The target is adenylate kinase from Pseudomonas: MDLRRTLIIGNSGSGKSWLASRMARSLKVPWIDLDRIHWLSDKHSIPRPGSHVLALARVAADEERWVIEGVYGWIISEIIHRATTLIWLCVEDQECVANIRQRETKDDDRLLAMLEWAASYRSREGDSGYAGHRRLFNGFGGSKIQLAGRDEMAGLICSLRQT

The starting design is an 83-residue minibinder: QPSAEELREALDELREAFEDGEYDERELVEKYAEKFGGNPFFQAILRQMLAILDDSDDDDDDDNVRIQFKFLVKMFEKYLEQQ

Structure prediction before any mutation:
């Protein structure tokens, strides 16, 4: 399995950053969160212009070795041709919701929006929901892995230490 | 919004700090994460570098910071070439 350029996709709360950080550390490659490229702040409140986002994604993906993760299908579609491996974290929506609740300490309107977004992954229309990610996964011609939860993610990380 | 000149100066300072070990890398990363809030490259990568620094219980932490730093420098150079 060619892990030079690994793209990780999935819902908010699915564990993308947990997996991406550990893979990048093990493989000794940089890690990019597309969410941070898309938003002007850590709190996901102000999106950047789309043309700037795509230009930044392209520059990152032009490198030879990386781990890139994200939820936004329109950004992912721009760079997926560079990936050598595609990982889809296809976690149940309510598990994603629970993971977000466990992680977040402040119960405000932003958290509620995050929970509603995560809860709708399988019904979400467009490129950034389950159907959009499934299309990207099914169409990908390189090495690909679908994972359903933390145990399978941990198994993958463990296997990297043995190779 | 920082100018291209300001970004180049920041890159030179980060490069010198990385090569010479004269400055606290966390302090410089925090400085430029706040200063370059309007530049998506630096904001995205610098915020990830801060997250790595916060999770600093591992002997590999310095290696991870160096890898992200080298990536940031290279992406910034490519971004400037396209301007």
């Amino acid at each position: 399995m060619d892990l030079r350029r690994t793209l990780i996709i999935g819902n908010s709360g699915s564990g993308k950053s947990w997996l991406a950080s550990r893979m990048a550390r093990s493989l000794k490659v940089p890690w990019i969160d597309l969410d941070r490229i898309h938003w002007l702040s850590d709190k996901h409140s102000i999106p950047r212009p789309g043309s700037h986002v795509l230009a930044l994604a392209r520059v990152a993906a032009d490198e030879e070795r990386w781990v890139i993760e994200g939820v936004y299908g329109w950004i992912i579609s721009e760079i997926i041709h560079r990936a050598t491996t595609l990982i889809w974290l296809c976690v149940e929506d309510q598990e994603c919701v629970a993971n977000i609740r466990q992680r977040e300490t402040k119960d405000d309107d932003r958290l509620l929006a995050m929970l509603e977004w995560a809860a709708s992954y399988r019904s979400r229309e467009g490129d950034s929901g389950y159907a959009g990610h499934r299309r990207l996964f099914n169409g990908f011609g390189g090495s690909k892995i679908q994972l359903a939860g933390r145990d399978e993610m941990a198994g993958l990380i463990c296997s990297l230490r043995q190779t | 919004q920082p100018s291209a000149e300001e970004l180049r100066e920041a890159l030179d300072e980060l490069r010198e700090a990385f090569e010479d070990g004269e400055y606290d890398e966390r302090e410089l990363v925090e400085k430029y994460a706040e200063k370059f809030g309007g530049n998506p490259f630096f904001q995205a990568i610098l915020r990830q570098m801060l997250a790595i620094l916060d999770d600093s219980d591992d002997d590999d932490d310095d290696d991870n910071v160096r890898i992200q730093f080298k990536f940031l420098v290279k992406m910034f150079e490519k971004y400037l070439e396209q301007q």

The site combines a largely nonpolar patch of the target (Pro30, Trp31, Ile32, Leu56, Val59, Ala60) with charged residues, including Arg25, Lys28, Arg36, Asp42, Arg48 and Glu63. The binder meets it with its third and fourth helices. All structures here are modeled, and every verdict on binding is a prediction drawn from them, not a measurement. Each candidate is built from and compared with the current lead, initially the starting design.

## Candidate 1: position 40

With histidine in place of Pro40, in the binder's third helix, predicted affinity is about the same. Proline rests against target Arg48, whereas histidine touches target Leu40, and binder Gln48 loses contact with target Arg36. The exchange appears to bring no net benefit, and the starting design stays.

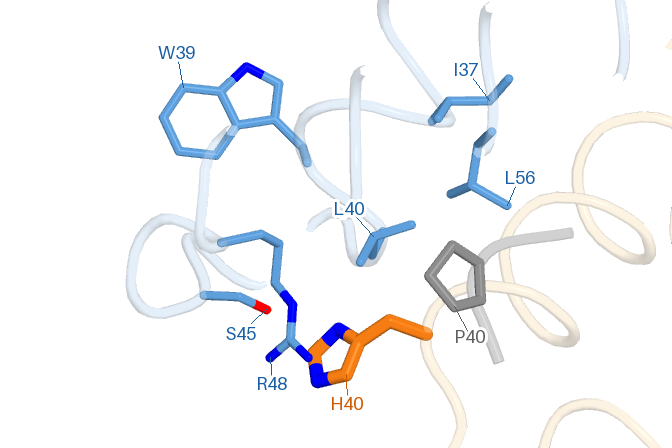
Histidine (orange) in place of Pro40 (gray), with target residues in blue, including Leu40 and Arg48. Here and below, any dashes link polar atoms that lie close in one sampled model; a bond that most other predictions lack is treated as absent in the text.

## Candidate 2: position 64

Phenylalanine in place of Asn64, in the fourth helix, gives a better predicted binder. Asparagine touches target Arg25; the larger ring also reaches target Ala24, and binder Gln48 gains a hydrogen bond to target Arg36. Covering more nonpolar surface, which includes arginine's hydrocarbon stem, plausibly explains the gain. This becomes the current lead.

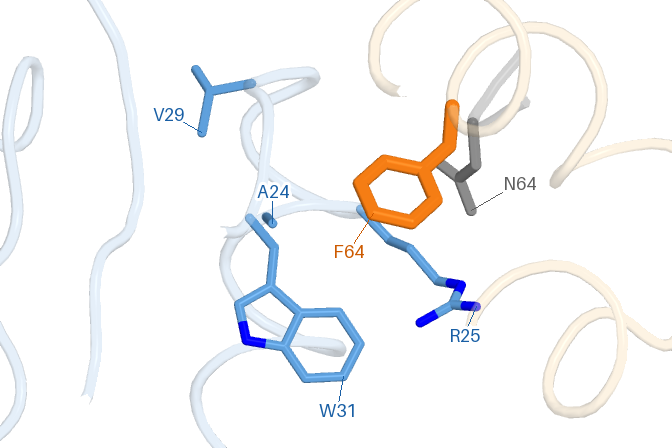
Phenylalanine in place of Asn64, with target Ala24, Arg25, Val29 and Trp31.

## Candidate 3: positions 43, 44 and 68

This candidate has tyrosine in place of Gln43, tryptophan in place of Ala44 and valine in place of Gln68. Predicted affinity is far lower, and the binder cannot be placed reliably, so its new contacts are unknown. In the current lead, Gln43 and Gln68 hydrogen-bond to the target backbone at Leu40 and Trp31, respectively, while Ala44 grazes target Arg36 and Arg48. Valine's side chain cannot hydrogen-bond and tryptophan may crowd the interface, but the effects cannot be separated. None is kept.

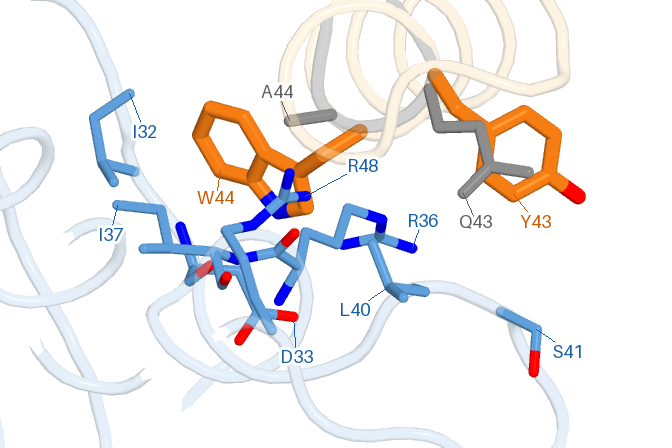
Tyrosine in place of Gln43 and tryptophan in place of Ala44, overlaid on the earlier pose near target Arg36, Leu40 and Arg48.

## Candidate 4: positions 37, 48 and 74

With alanine in place of Gly37, methionine in place of Gln48 and arginine in place of Lys74, predicted affinity is higher. Position 37, in a loop, has no lasting target contact either way. Met48 still lies against target Arg36 but gives up glutamine's hydrogen bonds to that residue and the target's Trp31 backbone. Arg74 preserves the salt bridge to target Glu63.

Elsewhere, binder Ala51 meets target Arg36 and binder Asp60 pairs with target Arg25, while some packing against target Trp31 disappears. No single replacement can be credited, and all three carry forward.

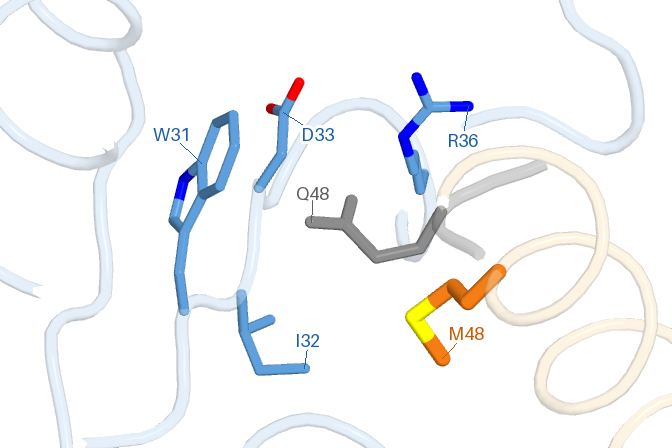
Methionine in place of Gln48, near target Trp31 and Arg36.

## Candidate 5: position 71

Histidine in place of Phe71, in the fourth helix, makes a better predicted binder. Both rings nestle among target Pro30, Ile32, Ala60 and Glu63, but histidine also hydrogen-bonds to the backbone of that alanine. The likely advantage is a ring that fills the space while satisfying a polar group. His71 joins the current lead.

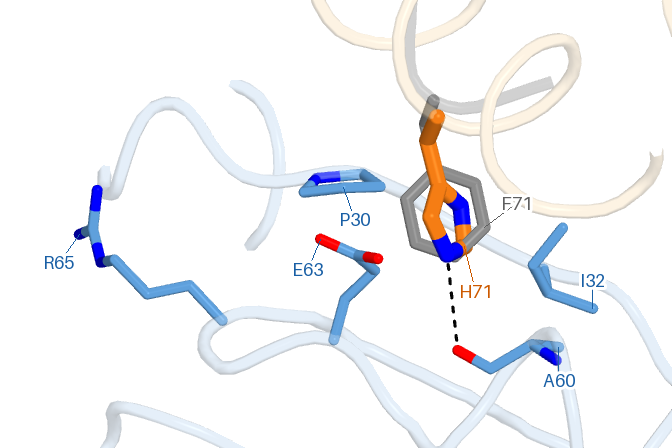
Histidine in place of Phe71, among target Pro30, Ile32, Ala60 and Glu63.

## Candidate 6: position 47

Glutamine in place of Arg47, in the third helix, leaves predicted affinity essentially unchanged. Arginine forms a salt bridge with target Asp42 and hydrogen-bonds to the target backbone at Trp39 and Leu40, but sits near the target's positive Arg48. Glutamine instead hydrogen-bonds to Arg48, so relief from repulsion may offset the lost attractions. Arg47 stays.

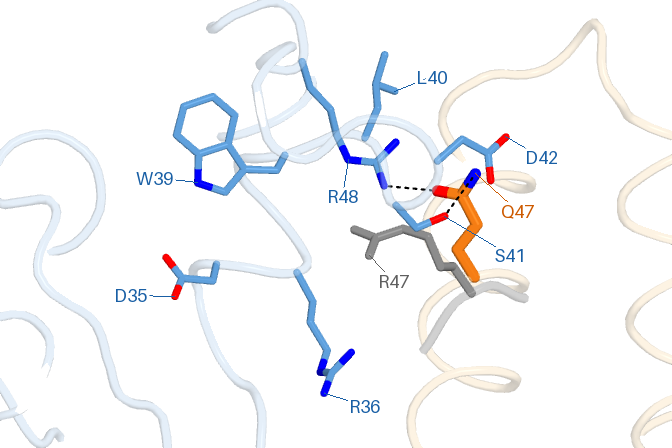
Glutamine in place of Arg47, near target Trp39, Leu40, Asp42 and Arg48.

## Candidate 7: positions 68 and 71

Asparagine in place of Gln68 and phenylalanine in place of His71 yield a comparable predicted binder. The shorter amide keeps the hydrogen bond to the target backbone at Trp31 but loses that at Val29, and phenylalanine forfeits the bond to target Ala60. Binder Asp55 gains contacts with target Arg25 and Trp31, while binder Phe41 leaves target His52, Ala55 and Leu56. Gains and losses may cancel; the current lead stands.

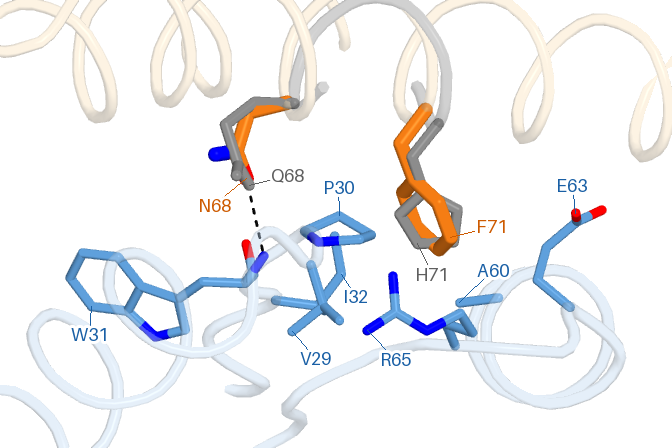
Asparagine in place of Gln68 and phenylalanine in place of His71, near target Val29, Pro30, Trp31 and Ala60.

## Candidate 8: positions 40 and 68

Here histidine in place of Pro40 accompanies asparagine in place of Gln68, and predicted affinity is higher. His40 keeps proline's contact with target His52 and adds a hydrogen bond from its own backbone to target Arg48. Asn68 again holds the backbone of target Trp31 while releasing Val29, and binder Asp55 again gains contacts with target Arg25 and Trp31.

Both replacements carry forward. Each appears earlier in a candidate that makes no difference, which suggests that a replacement's value depends on the surrounding sequence, perhaps here on keeping His71.

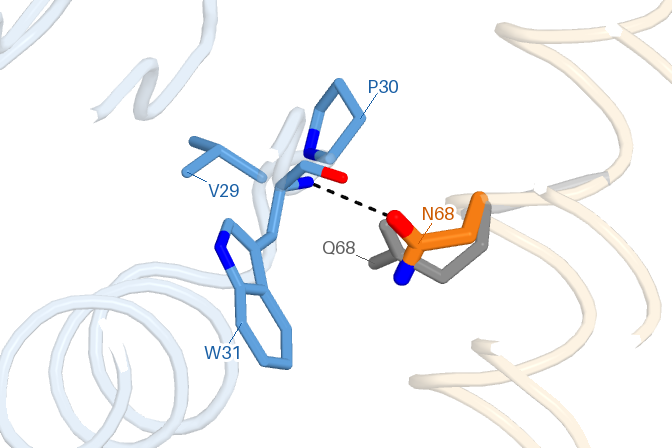
Asparagine in place of Gln68, beside target Val29, Pro30 and Trp31.

## Candidate 9: positions 55 and 63

With arginine in place of Asp55 and glutamate in place of Asp63, predicted affinity holds level. Position 55, in the third helix, switches its salt bridge from target Arg25 to target Asp33, but now sits near the like charge of target Arg36. Position 63 remains paired with target Lys28. The mixed charges around position 55 may accommodate either sign. Neither replacement is kept.

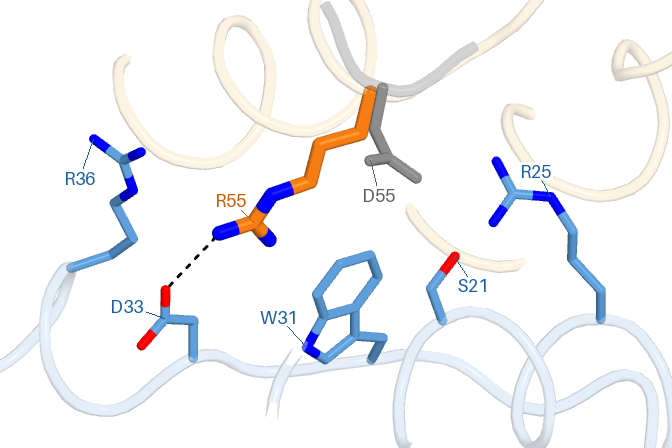
Arginine in place of Asp55, near target Arg25, Trp31, Asp33 and Arg36.

## Candidate 10: position 75

Isoleucine in place of Met75, in the fourth helix, produces a poorer predicted binder. Both side chains touch target Val59 and Ala60, so the contacts do not explain the difference. Flexible, unbranched methionine may simply fit better, and it stays.

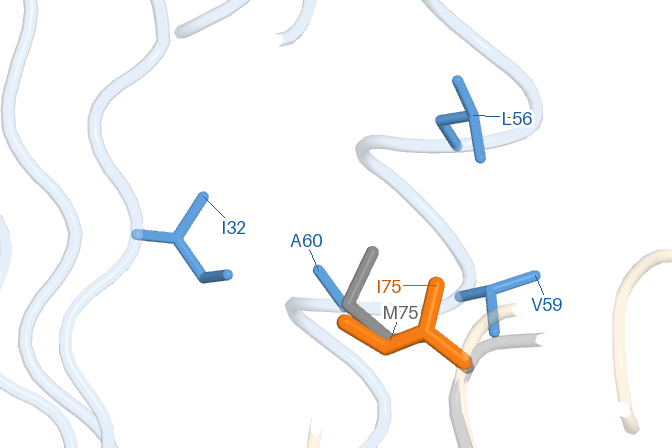
Isoleucine in place of Met75, with target Ile32, Leu56, Val59 and Ala60.

## Candidate 11: positions 47, 51 and 71

This candidate combines glutamate in place of Arg47, aspartate in place of Ala51 and phenylalanine in place of His71. Its predicted affinity is lower. Glu47 and Asp51 form salt bridges with target Arg48 and Arg36, respectively, but the bridge to target Asp42 vanishes, as do hydrogen bonds to the target backbone at Leu40 and Ala60. New charge pairs may not repay those losses and the cost of shedding water. No replacement can be singled out, and all are dropped.

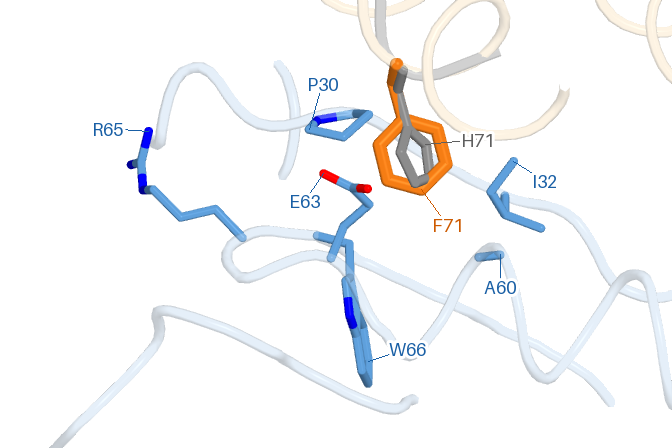
Phenylalanine in place of His71, among target Pro30, Ile32, Ala60, Glu63 and Trp66.

## Candidate 12: positions 56 and 61

Aspartate in place of Ser56 and glutamine in place of Asp61, both in a binder loop, make a poorer predicted binder. Position 56 only brushes target Arg25 either way, while neutral Gln61 loses aspartate's salt bridge to it. That loss is a plausible cause, although binder Asp60 gains a bridge to the same arginine and neither replacement is tested alone. The current lead is retained.

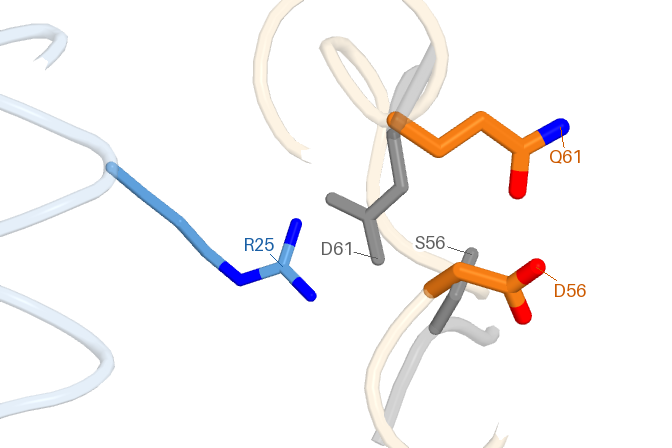
Aspartate in place of Ser56 and glutamine in place of Asp61, with target Arg25.

## Candidate 13: position 44

With glycine in place of Ala44, predicted affinity is lower. Alanine's methyl group rests against target Leu56, whereas glycine merely skims target Arg48. Binder His40 and His71 also lose their hydrogen bonds to the target, though binder Tyr79 gains contacts. Glycine probably leaves a gap and may loosen the third helix. Ala44 stays.

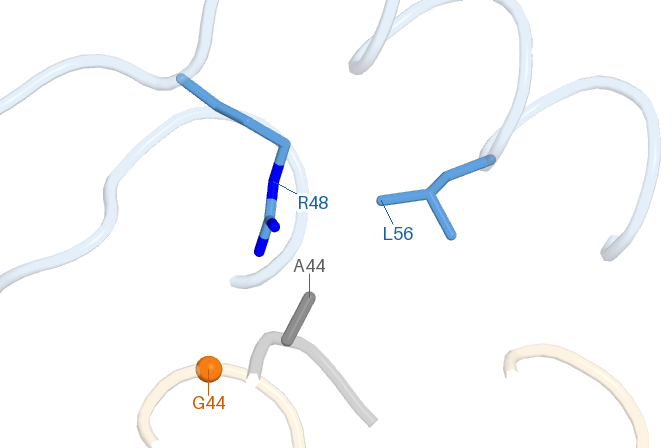
Glycine in place of Ala44, with target Arg48 and Leu56.

## Candidate 14: position 41

The candidate with histidine in place of Phe41, in the third helix, is a poorer predicted binder. Phenylalanine covers target His52, Ala55 and Leu56, while histidine makes no persistent contact. This largely nonpolar surface seems to suit a hydrophobic ring, and histidine finds no hydrogen bond here as it does at position 71. Phe41 remains.

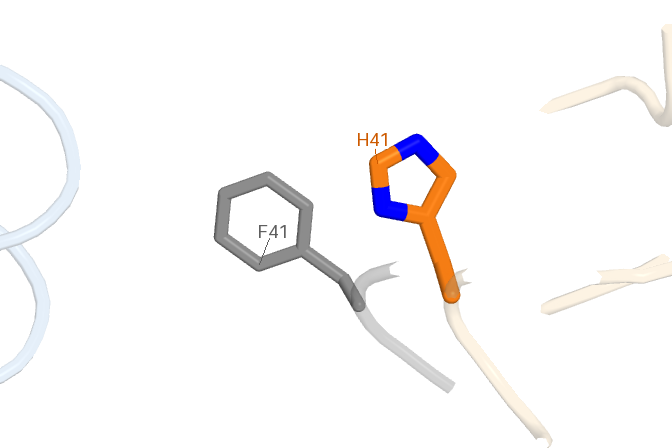
Histidine in place of Phe41, with the old binder overlaid on the new pose and no target residue near enough to draw.

## Candidate 15: position 9

Alanine in place of Glu9 has no appreciable effect on predicted affinity. Neither residue engages the target steadily from this spot in the first helix, which probably explains the result. The replacement is not kept.

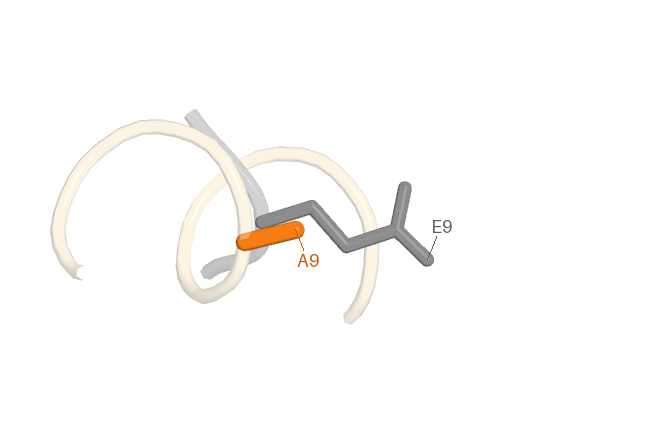
Alanine in place of Glu9, with no target residue near enough to draw.

## Candidate 16: position 63

Glutamate in place of Asp63, now alone, gives a similar predicted binder. From the fourth helix, either acid forms a salt bridge with target Lys28; the longer glutamate also leans against it, to no evident benefit. Asp63 stays.

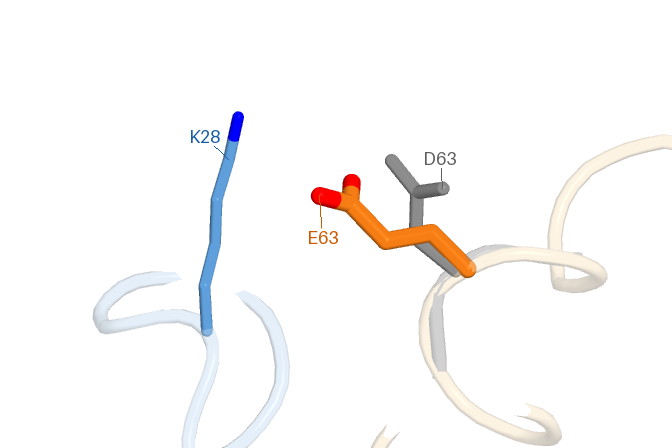
Glutamate in place of Asp63, with target Lys28.

## What the predictions favor

The best design is candidate 8, a far better predicted binder than the start. It carries Ala37, His40, Met48, Phe64, Asn68, His71 and Arg74.

Its sequence is: QPSAEELREALDELREAFEDGEYDERELVEKYAEKFAGNHFFQAILRMMLAILDDSDDDDDDDFVRINFKHLVRMFEKYLEQQ

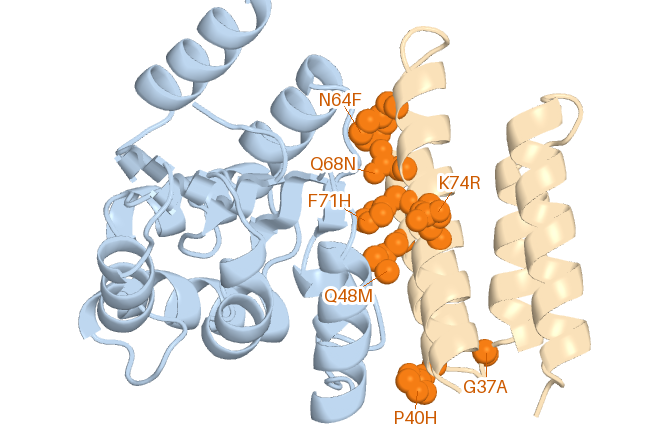
The final complex, with the target pale blue, the binder pale orange and side chains that differ from the start as orange spheres.

On the binder's fourth helix, the predictions favor an aromatic ring at 64 against target Arg25 and Trp31, histidine at 71 bonding to the backbone of target Ala60, and methionine at 75 over target Val59 and Ala60. An amide at 68 holds the target's Trp31 backbone in every lead. On the third helix, they favor a hydrophobic ring at 41 and a small alanine at 44, both against target Leu56.

Around this core, binder acids at 55, 61 and 63 meet target Arg25 and Lys28, while basic residues at 47, 74 and 78 meet target Asp42, Asp62 and Glu63. Binder positions 47, 55 and 63 tolerate some variation.

The predictions argue against histidine at binder position 41, glycine at 44 and isoleucine at 75. On evidence from combinations only, they also disfavor bulky rings at 43 and 44 with valine at 68, acids at 47 and 51 with phenylalanine at 71, and moving the loop's negative charge from 61 to 56.